The target was 4a-hydroxytetrahydrobiopterin dehydratase from Methanomicrobiales.

Target sequence: MECTPDQEGLAPLTRREIADLKSQVPDWRIEEGRLIRRFETAHFMDSIALVTEIARIAKEQEHYPDIRITEYRHVDVIWYSYRYGGITQNDLIMAAKVSAFAQSRSL

Starting nanobody (numbered sequentially along the chain, as is the target): QVQLVESGGGLVQPGGRLRLSCAASGFRLLFDLMQWYRQSPGTERELVAAISSSGRTIDYGDSVKGRFTISRDNAKTTVYLEMNSLKPEDTATYYCSAKFLELEYWGRGTQVTVSS

In silico complex, binder last:
Amino acid sequence: MECTPDQEGLAPLTRREIADLKSQVPDWRIEEGRLIRRFETAHFMDSIALVTEIARIAKEQEHYPDIRITEYRHVDVIWYSYRYGGITQNDLIMAAKVSAFAQSRSL
Amino acid sequence: QVQLVESGGGLVQPGGRLRLSCAASGFRLLFDLMQWYRQSPGTERELVAAISSSGRTIDYGDSVKGRFTISRDNAKTTVYLEMNSLKPEDTATYYCSAKFLELEYWGRGTQVTVSS
Repeated sequence: MECTPDQEGLAPLTRREIADLKSQVPDWRIEEGRLIRRFETAHFMDSIALVTEIARIAKEQEHYPDIRITEYRHVDVIWYSYRYGGITQNDLIMAAKVSAFAQSRSL
Repeated sequence: QVQLVESGGGLVQPGGRLRLSCAASGFRLLFDLMQWYRQSPGTERELVAAISSSGRTIDYGDSVKGRFTISRDNAKTTVYLEMNSLKPEDTATYYCSAKFLELEYWGRGTQVTVSS
């Protein structure tokens, strides 16, 4: 799985495309037009380690999430393409990559 | 409805060349992987070549390395296979495949026959 470079004219997914493709990323939910997954960790440093690994995945693909750590142990990973004003196929690809990583770590 | 249509197959002499094309329709997004497979009677379908959406990742089956070249035109949603130095062993039905995440689509195939 590889993200498409931004200059290739990406457009937000339509409602129909989201309905057709959401099952490909079942652990992610759509809230306010964003693709979101919350992780729970045991300790604050585990939250930082998780963020660091997600950052490496994002850097490899040059497509970056919003990330929030709250209550030291809640890590929200949020995919949204600000350049295009919506969820694009690259957000789905990145969500799938993070899901594969999470599965490999039993998260 | 997603459709993949292969073309460019035919009969060619050993040492010859062919160019296969596979045009996809009915999918607005960019497939993250496009591939060529082939199958001869009595054998399993084998990977010939694969190319990622960016073109940065390309893979070839061992038996075709150096002779075949895969490329894609994302604007036309089309993948190509340039086949050079064709051998009788390359005789097969060639199938196009396109993937987005776990979704996978196949064409009906095009016959390539290498014979004198």

All structures and binding changes described here were computational predictions, not experimental observations.

The first mutant, S53->Y with F100->H, was probably a far worse binder than the starting design. In CDR2, S53 had hydrogen-bonded to the backbone of target E2, while F100 in CDR3 had rested against target L21, Q89, L92 and I93. The mutant could not be placed reliably on the target. Either a bulky ring replacing serine or a polar ring on a largely hydrophobic surface could have been responsible.

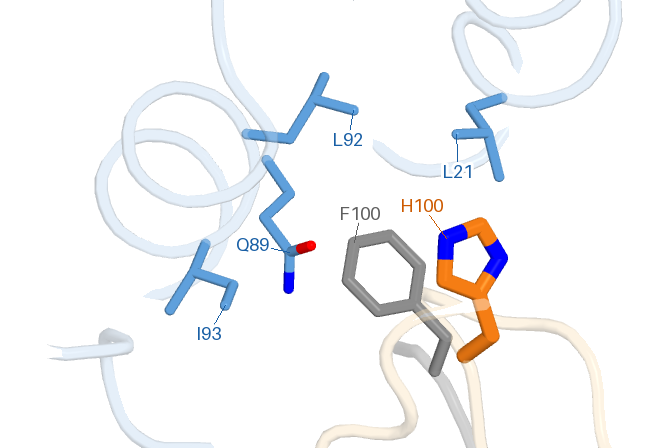
F100->H, overlaid on the earlier design's pose beside target L21, Q89, L92 and I93, with the old side chain gray, the new one orange and target residues blue. These views use one predicted model apiece and draw its polar contacts as dashes; only those that persist from model to model count as bonds in the text.

With F100->V alone, the nanobody was expected to bind far less tightly. Again no dependable binding mode emerged. Valine is hydrophobic but short, and presumably could not span the target surface from L21 to I93 as the phenyl ring had.

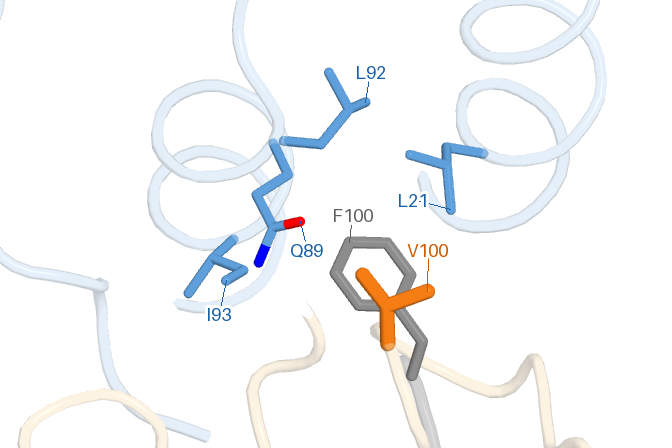
F100->V with target L21, Q89, L92 and I93.

Predicted affinity increased following D32->E and E102->Q, and this mutant became the current lead. In CDR1, the longer E32 kept the contact with target M1, reached I93 and hydrogen-bonded to the backbone of E2. In CDR3, Q102 shed a negative charge and retained the backbone hydrogen bond to target Q24. The gain came although binder S52 and S53 lost contacts with E2, and it could not be assigned to either mutation alone.

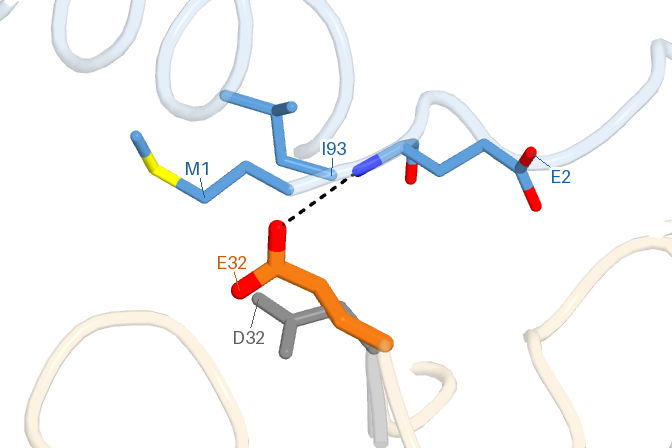
D32->E with target M1, E2 and I93.

E32->V probably made a far worse binder than the current lead, and left the complex without a trustworthy model. A short, branched side chain lacks both the reach and the carboxylate of glutamate, which had engaged target M1, E2 and I93. Since aspartate had also supported a complex, polarity or charge may have mattered here as well as length.

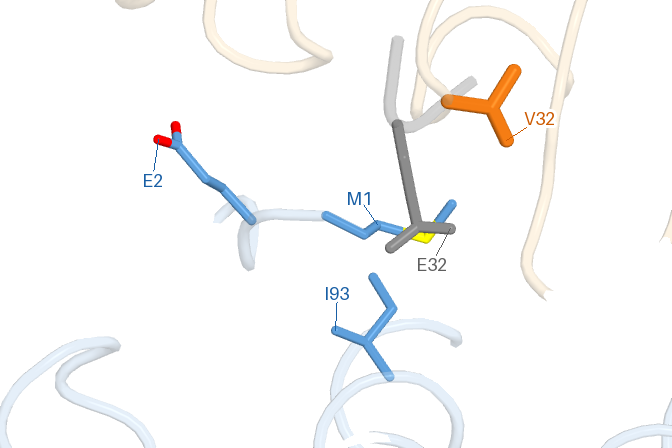
E32->V with target M1, E2 and I93.

With T57->D in CDR2, the nanobody was expected to bind about as tightly as before. Threonine had only grazed target E2, and aspartate put a like charge near it. The lack of a clear penalty suggested a peripheral position where solvent could screen the repulsion. The mutation was not kept.

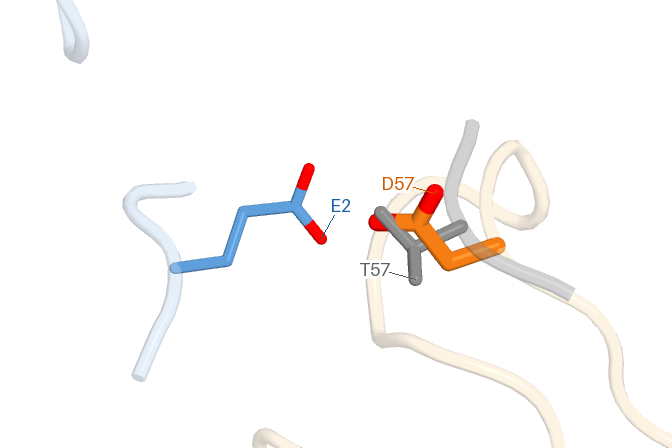
T57->D with target E2.

Modelled affinity fell sharply following L29->Y and L30->T in CDR1. Y29 kept leucine's contacts with target L13 and Q89 and added E17 and L21. T30, like L30, lay against target T4 and made a backbone hydrogen bond to Q89. These contacts did not explain the loss, and neither mutation was tested separately.

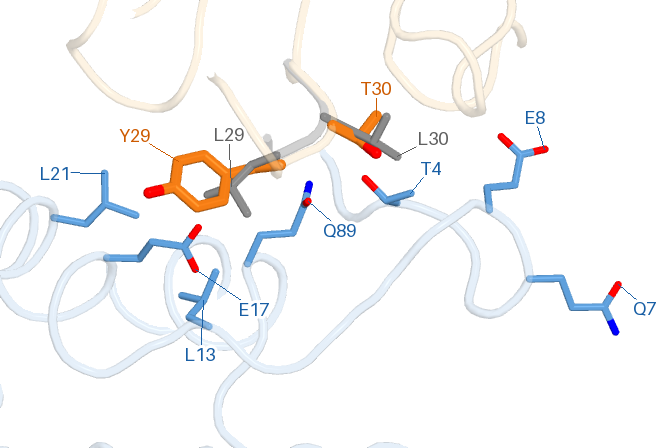
L29->Y and L30->T with target T4, Q7, E8, L13, E17, L21 and Q89.

The G55->R mutant was probably a better binder, and it became the current lead. Glycine at this CDR2 position had made no lasting contact, whereas arginine formed a salt bridge with target E8. Its long, positively charged side chain apparently recruited an acidic partner that glycine could not reach.

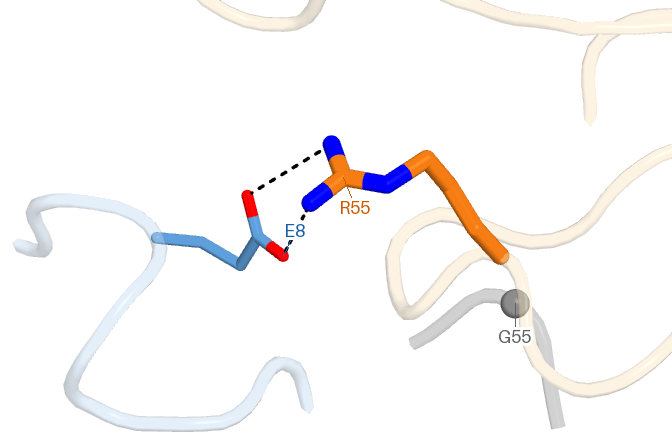
G55->R with target E8.

With L101->G in CDR3, much weaker binding was expected. Leucine had packed against target Q24 and I93, and without it no convincing complex was obtained. Glycine removes that packing and makes a loop more flexible, which may also have unsettled the neighboring F100.

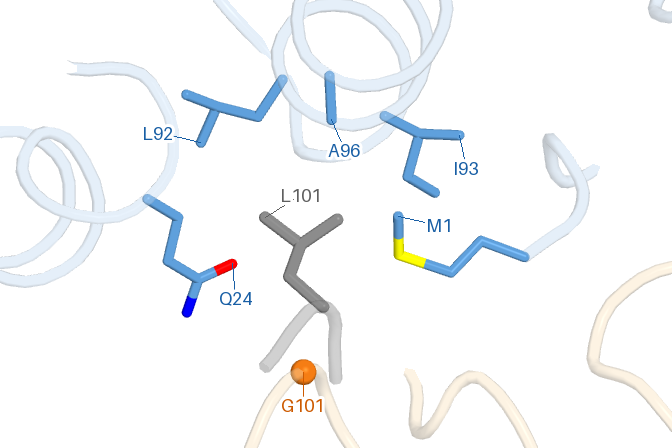
L101->G with target M1, Q24, L92, I93 and A96.

Computed affinity decreased following L29->S. Serine still touched target Q89 but no longer reached L13, so the likely cost was the loss of hydrophobic packing there. Elsewhere, binder T57 lost a hydrogen bond to target E2, and binder L101 gained a contact with M1.

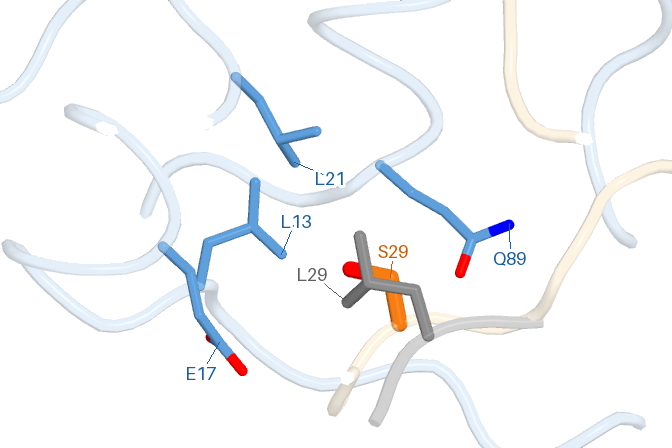
L29->S with target L13, E17, L21 and Q89.

L101->F probably gave a far worse binder. The ring kept target Q24 and I93 and added M1, L92 and A96, but other binder residues lost their partners: L29 left Q89, F100 left I93 and L103 left Q24. The larger side chain seemed to have won its contacts by disturbing the fit around it.

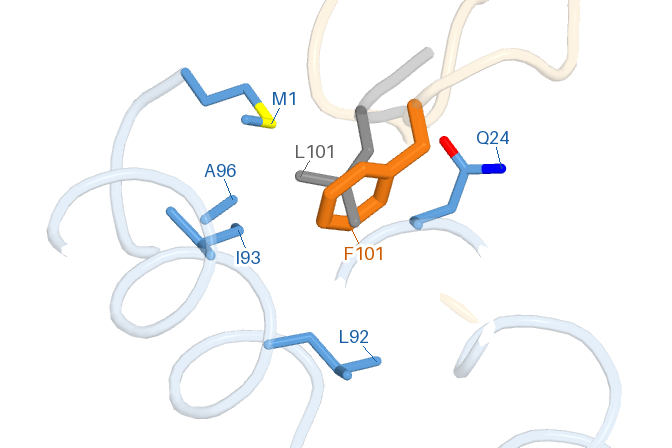
L101->F with target M1, Q24, L92, I93 and A96.

With R55->G and F100->L together, the nanobody was expected to bind less tightly. Reverting R55 removed the salt bridge to target E8, undoing an earlier gain. L100 held target L21 and I93 but not Q89. Binder L29 shifted from Q89 toward E17, L101 and L103 picked up L21, and L103 lost Q24. The reversion alone might have accounted for the decline, so the share due to L100 was uncertain.

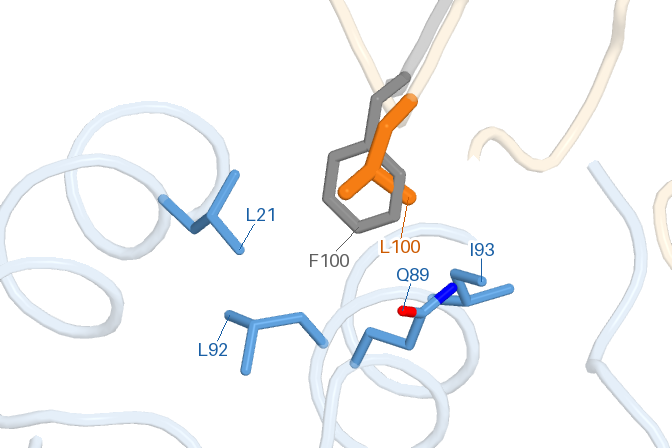
F100->L with target L21, Q89, L92 and I93.

Predicted affinity dropped steeply following R28->L and S52->N. In CDR1, leucine still touched target E17 but could not form arginine's salt bridge. In CDR2, asparagine turned a marginal contact with target E2 into a hydrogen bond. The lost charge pair was the more plausible cause, although the two effects were not separated.

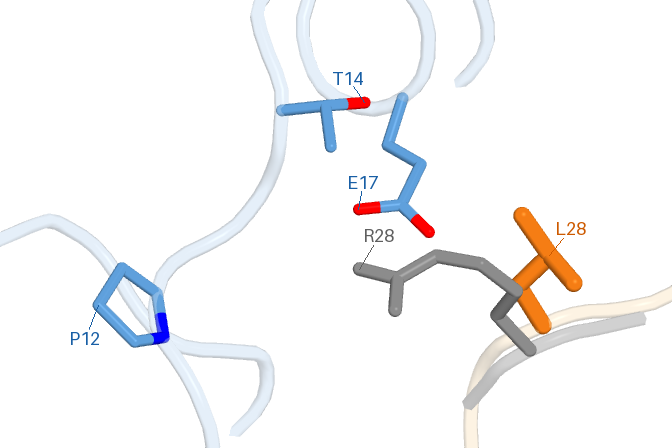
R28->L with target P12, T14 and E17.

The L101->W mutant was probably a worse binder. Tryptophan extended beyond target Q24 and I93 to M1, L21, L92 and A96. As with phenylalanine, binder F100 lost I93. Binder S54 also lost P5, L29 gained E17, and Q102 exchanged its backbone hydrogen bond to Q24 for another to the same residue. Both aromatics thus appeared to compete with F100, though the contacts did not establish why the larger ring cost less.

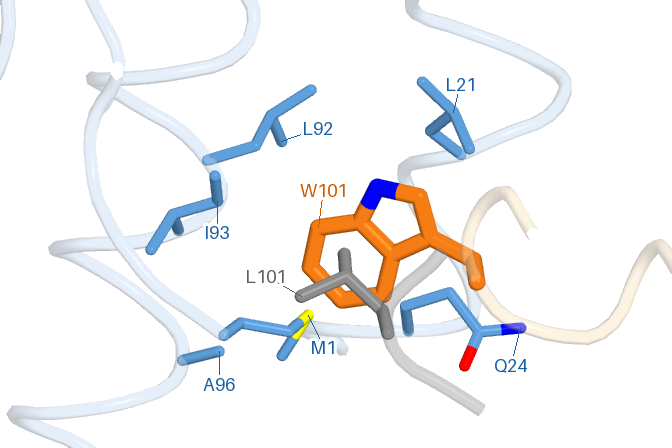
L101->W with target M1, L21, Q24, L92, I93 and A96.

With Q102->H, binding was expected to be about as tight as that of the current lead, which was retained. The hydrogen bond to target Q24 came from the binder's backbone and had now persisted with glutamate, glutamine and histidine, which may explain why the exchange mattered little.

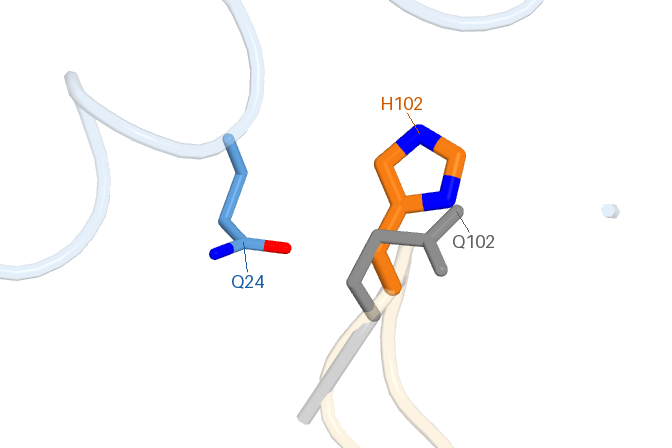
Q102->H with target Q24.

Modelled affinity was maintained following R56->S and F100->Y, and neither was carried forward. In CDR2, R56 had no persistent partner, and serine merely brushed target E2. Y100 preserved the contacts with target L21, Q89 and I93 and added a hydrogen bond to the Q89 backbone, while both it and binder L101 touched L92. Tyrosine therefore seemed an adequate substitute for phenylalanine, unless the two mutations had offset each other.

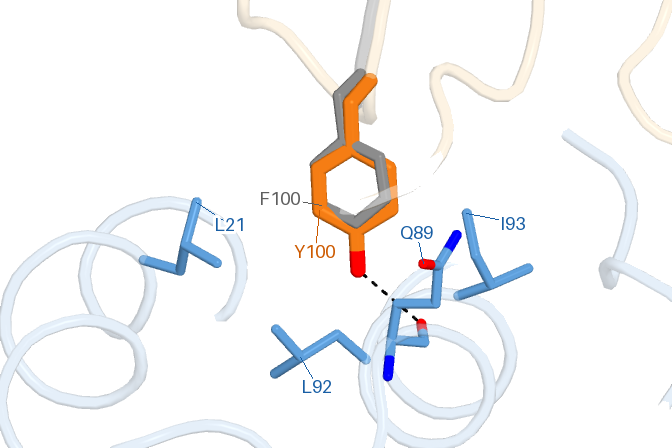
F100->Y with target L21, Q89, L92 and I93.

Combining S53->N with F100->L probably produced a far worse binder. N53 kept serine's packing and hydrogen bond with target T4 and added a bond to the E2 backbone. L100, however, lost target Q89 and I93 and retained only L21. Binder L101 and L103 slid from Q24 to L21, and L29 from Q89 to E17. This resembled the rearrangement in the other L100 mutant and pointed to the missing ring, without excluding a cost from N53.

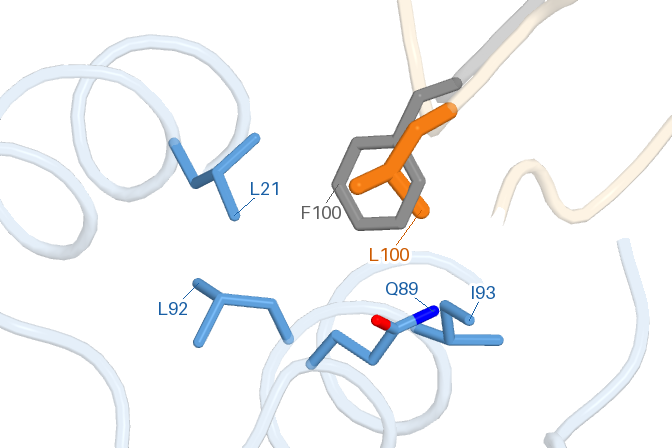
F100->L with target L21, Q89, L92 and I93.

With L30->H, the nanobody was expected to bind more tightly, and this mutant became the current lead. Histidine kept leucine's packing on target T4 and E8 and its backbone hydrogen bond to Q89. It also packed against Q89 and hydrogen-bonded to the backbone of E8 and G9. A polar ring likely suited this spot because it could satisfy main-chain groups that leucine could only cover.

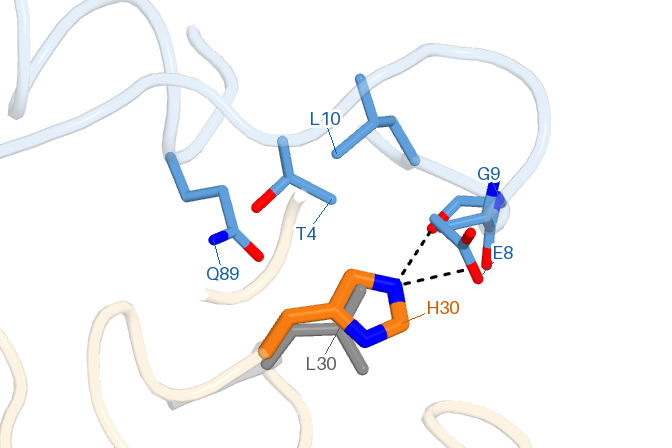
L30->H with target T4, E8, G9, L10 and Q89.

The best design overall carried L30->H, D32->E, G55->R and E102->Q. It was predicted to bind far better than the starting nanobody, with a confidently modelled interface.

Final sequence: QVQLVESGGGLVQPGGRLRLSCAASGFRLHFELMQWYRQSPGTERELVAAISSSRRTIDYGDSVKGRFTISRDNAKTTVYLEMNSLKPEDTATYYCSAKFLQLEYWGRGTQVTVSS

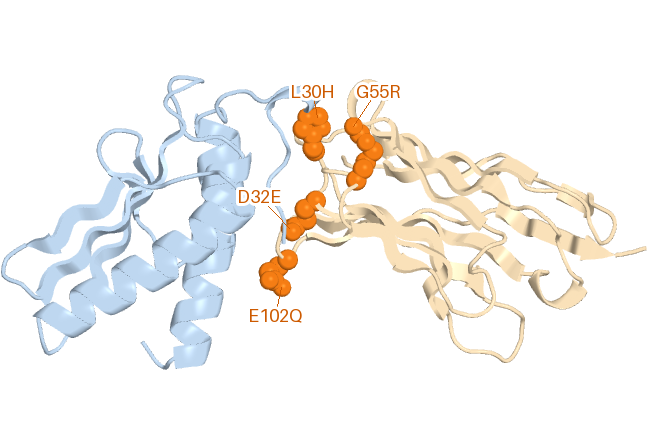
The final complex, with the target in pale blue, the binder in pale orange and side chains that differ from the start as orange spheres.

Taken together, the predictions favored a closely fitted hydrophobic center: phenylalanine or perhaps tyrosine at binder position 100 against target L21, Q89 and I93, leucine at 101 against Q24 and I93, and leucine at 29 against L13 and Q89. Around it, they favored arginine at binder position 55 for target E8, and probably at 28 for E17. The target's N-terminal stretch was best met by polar binder residues: histidine at 30 for the E8 and G9 backbone, glutamate at 32 beside M1, and the original serines at 52 to 54 along E2, T4 and P5. Binder positions 57 and 102, and possibly 56, tolerated the changes tried. The predictions argued against smaller side chains at 29, 100 and 101, aromatic rings at 101, valine at 32 and the loss of either salt bridge. Added contacts offered no predicted benefit when they came at the expense of established packing nearby.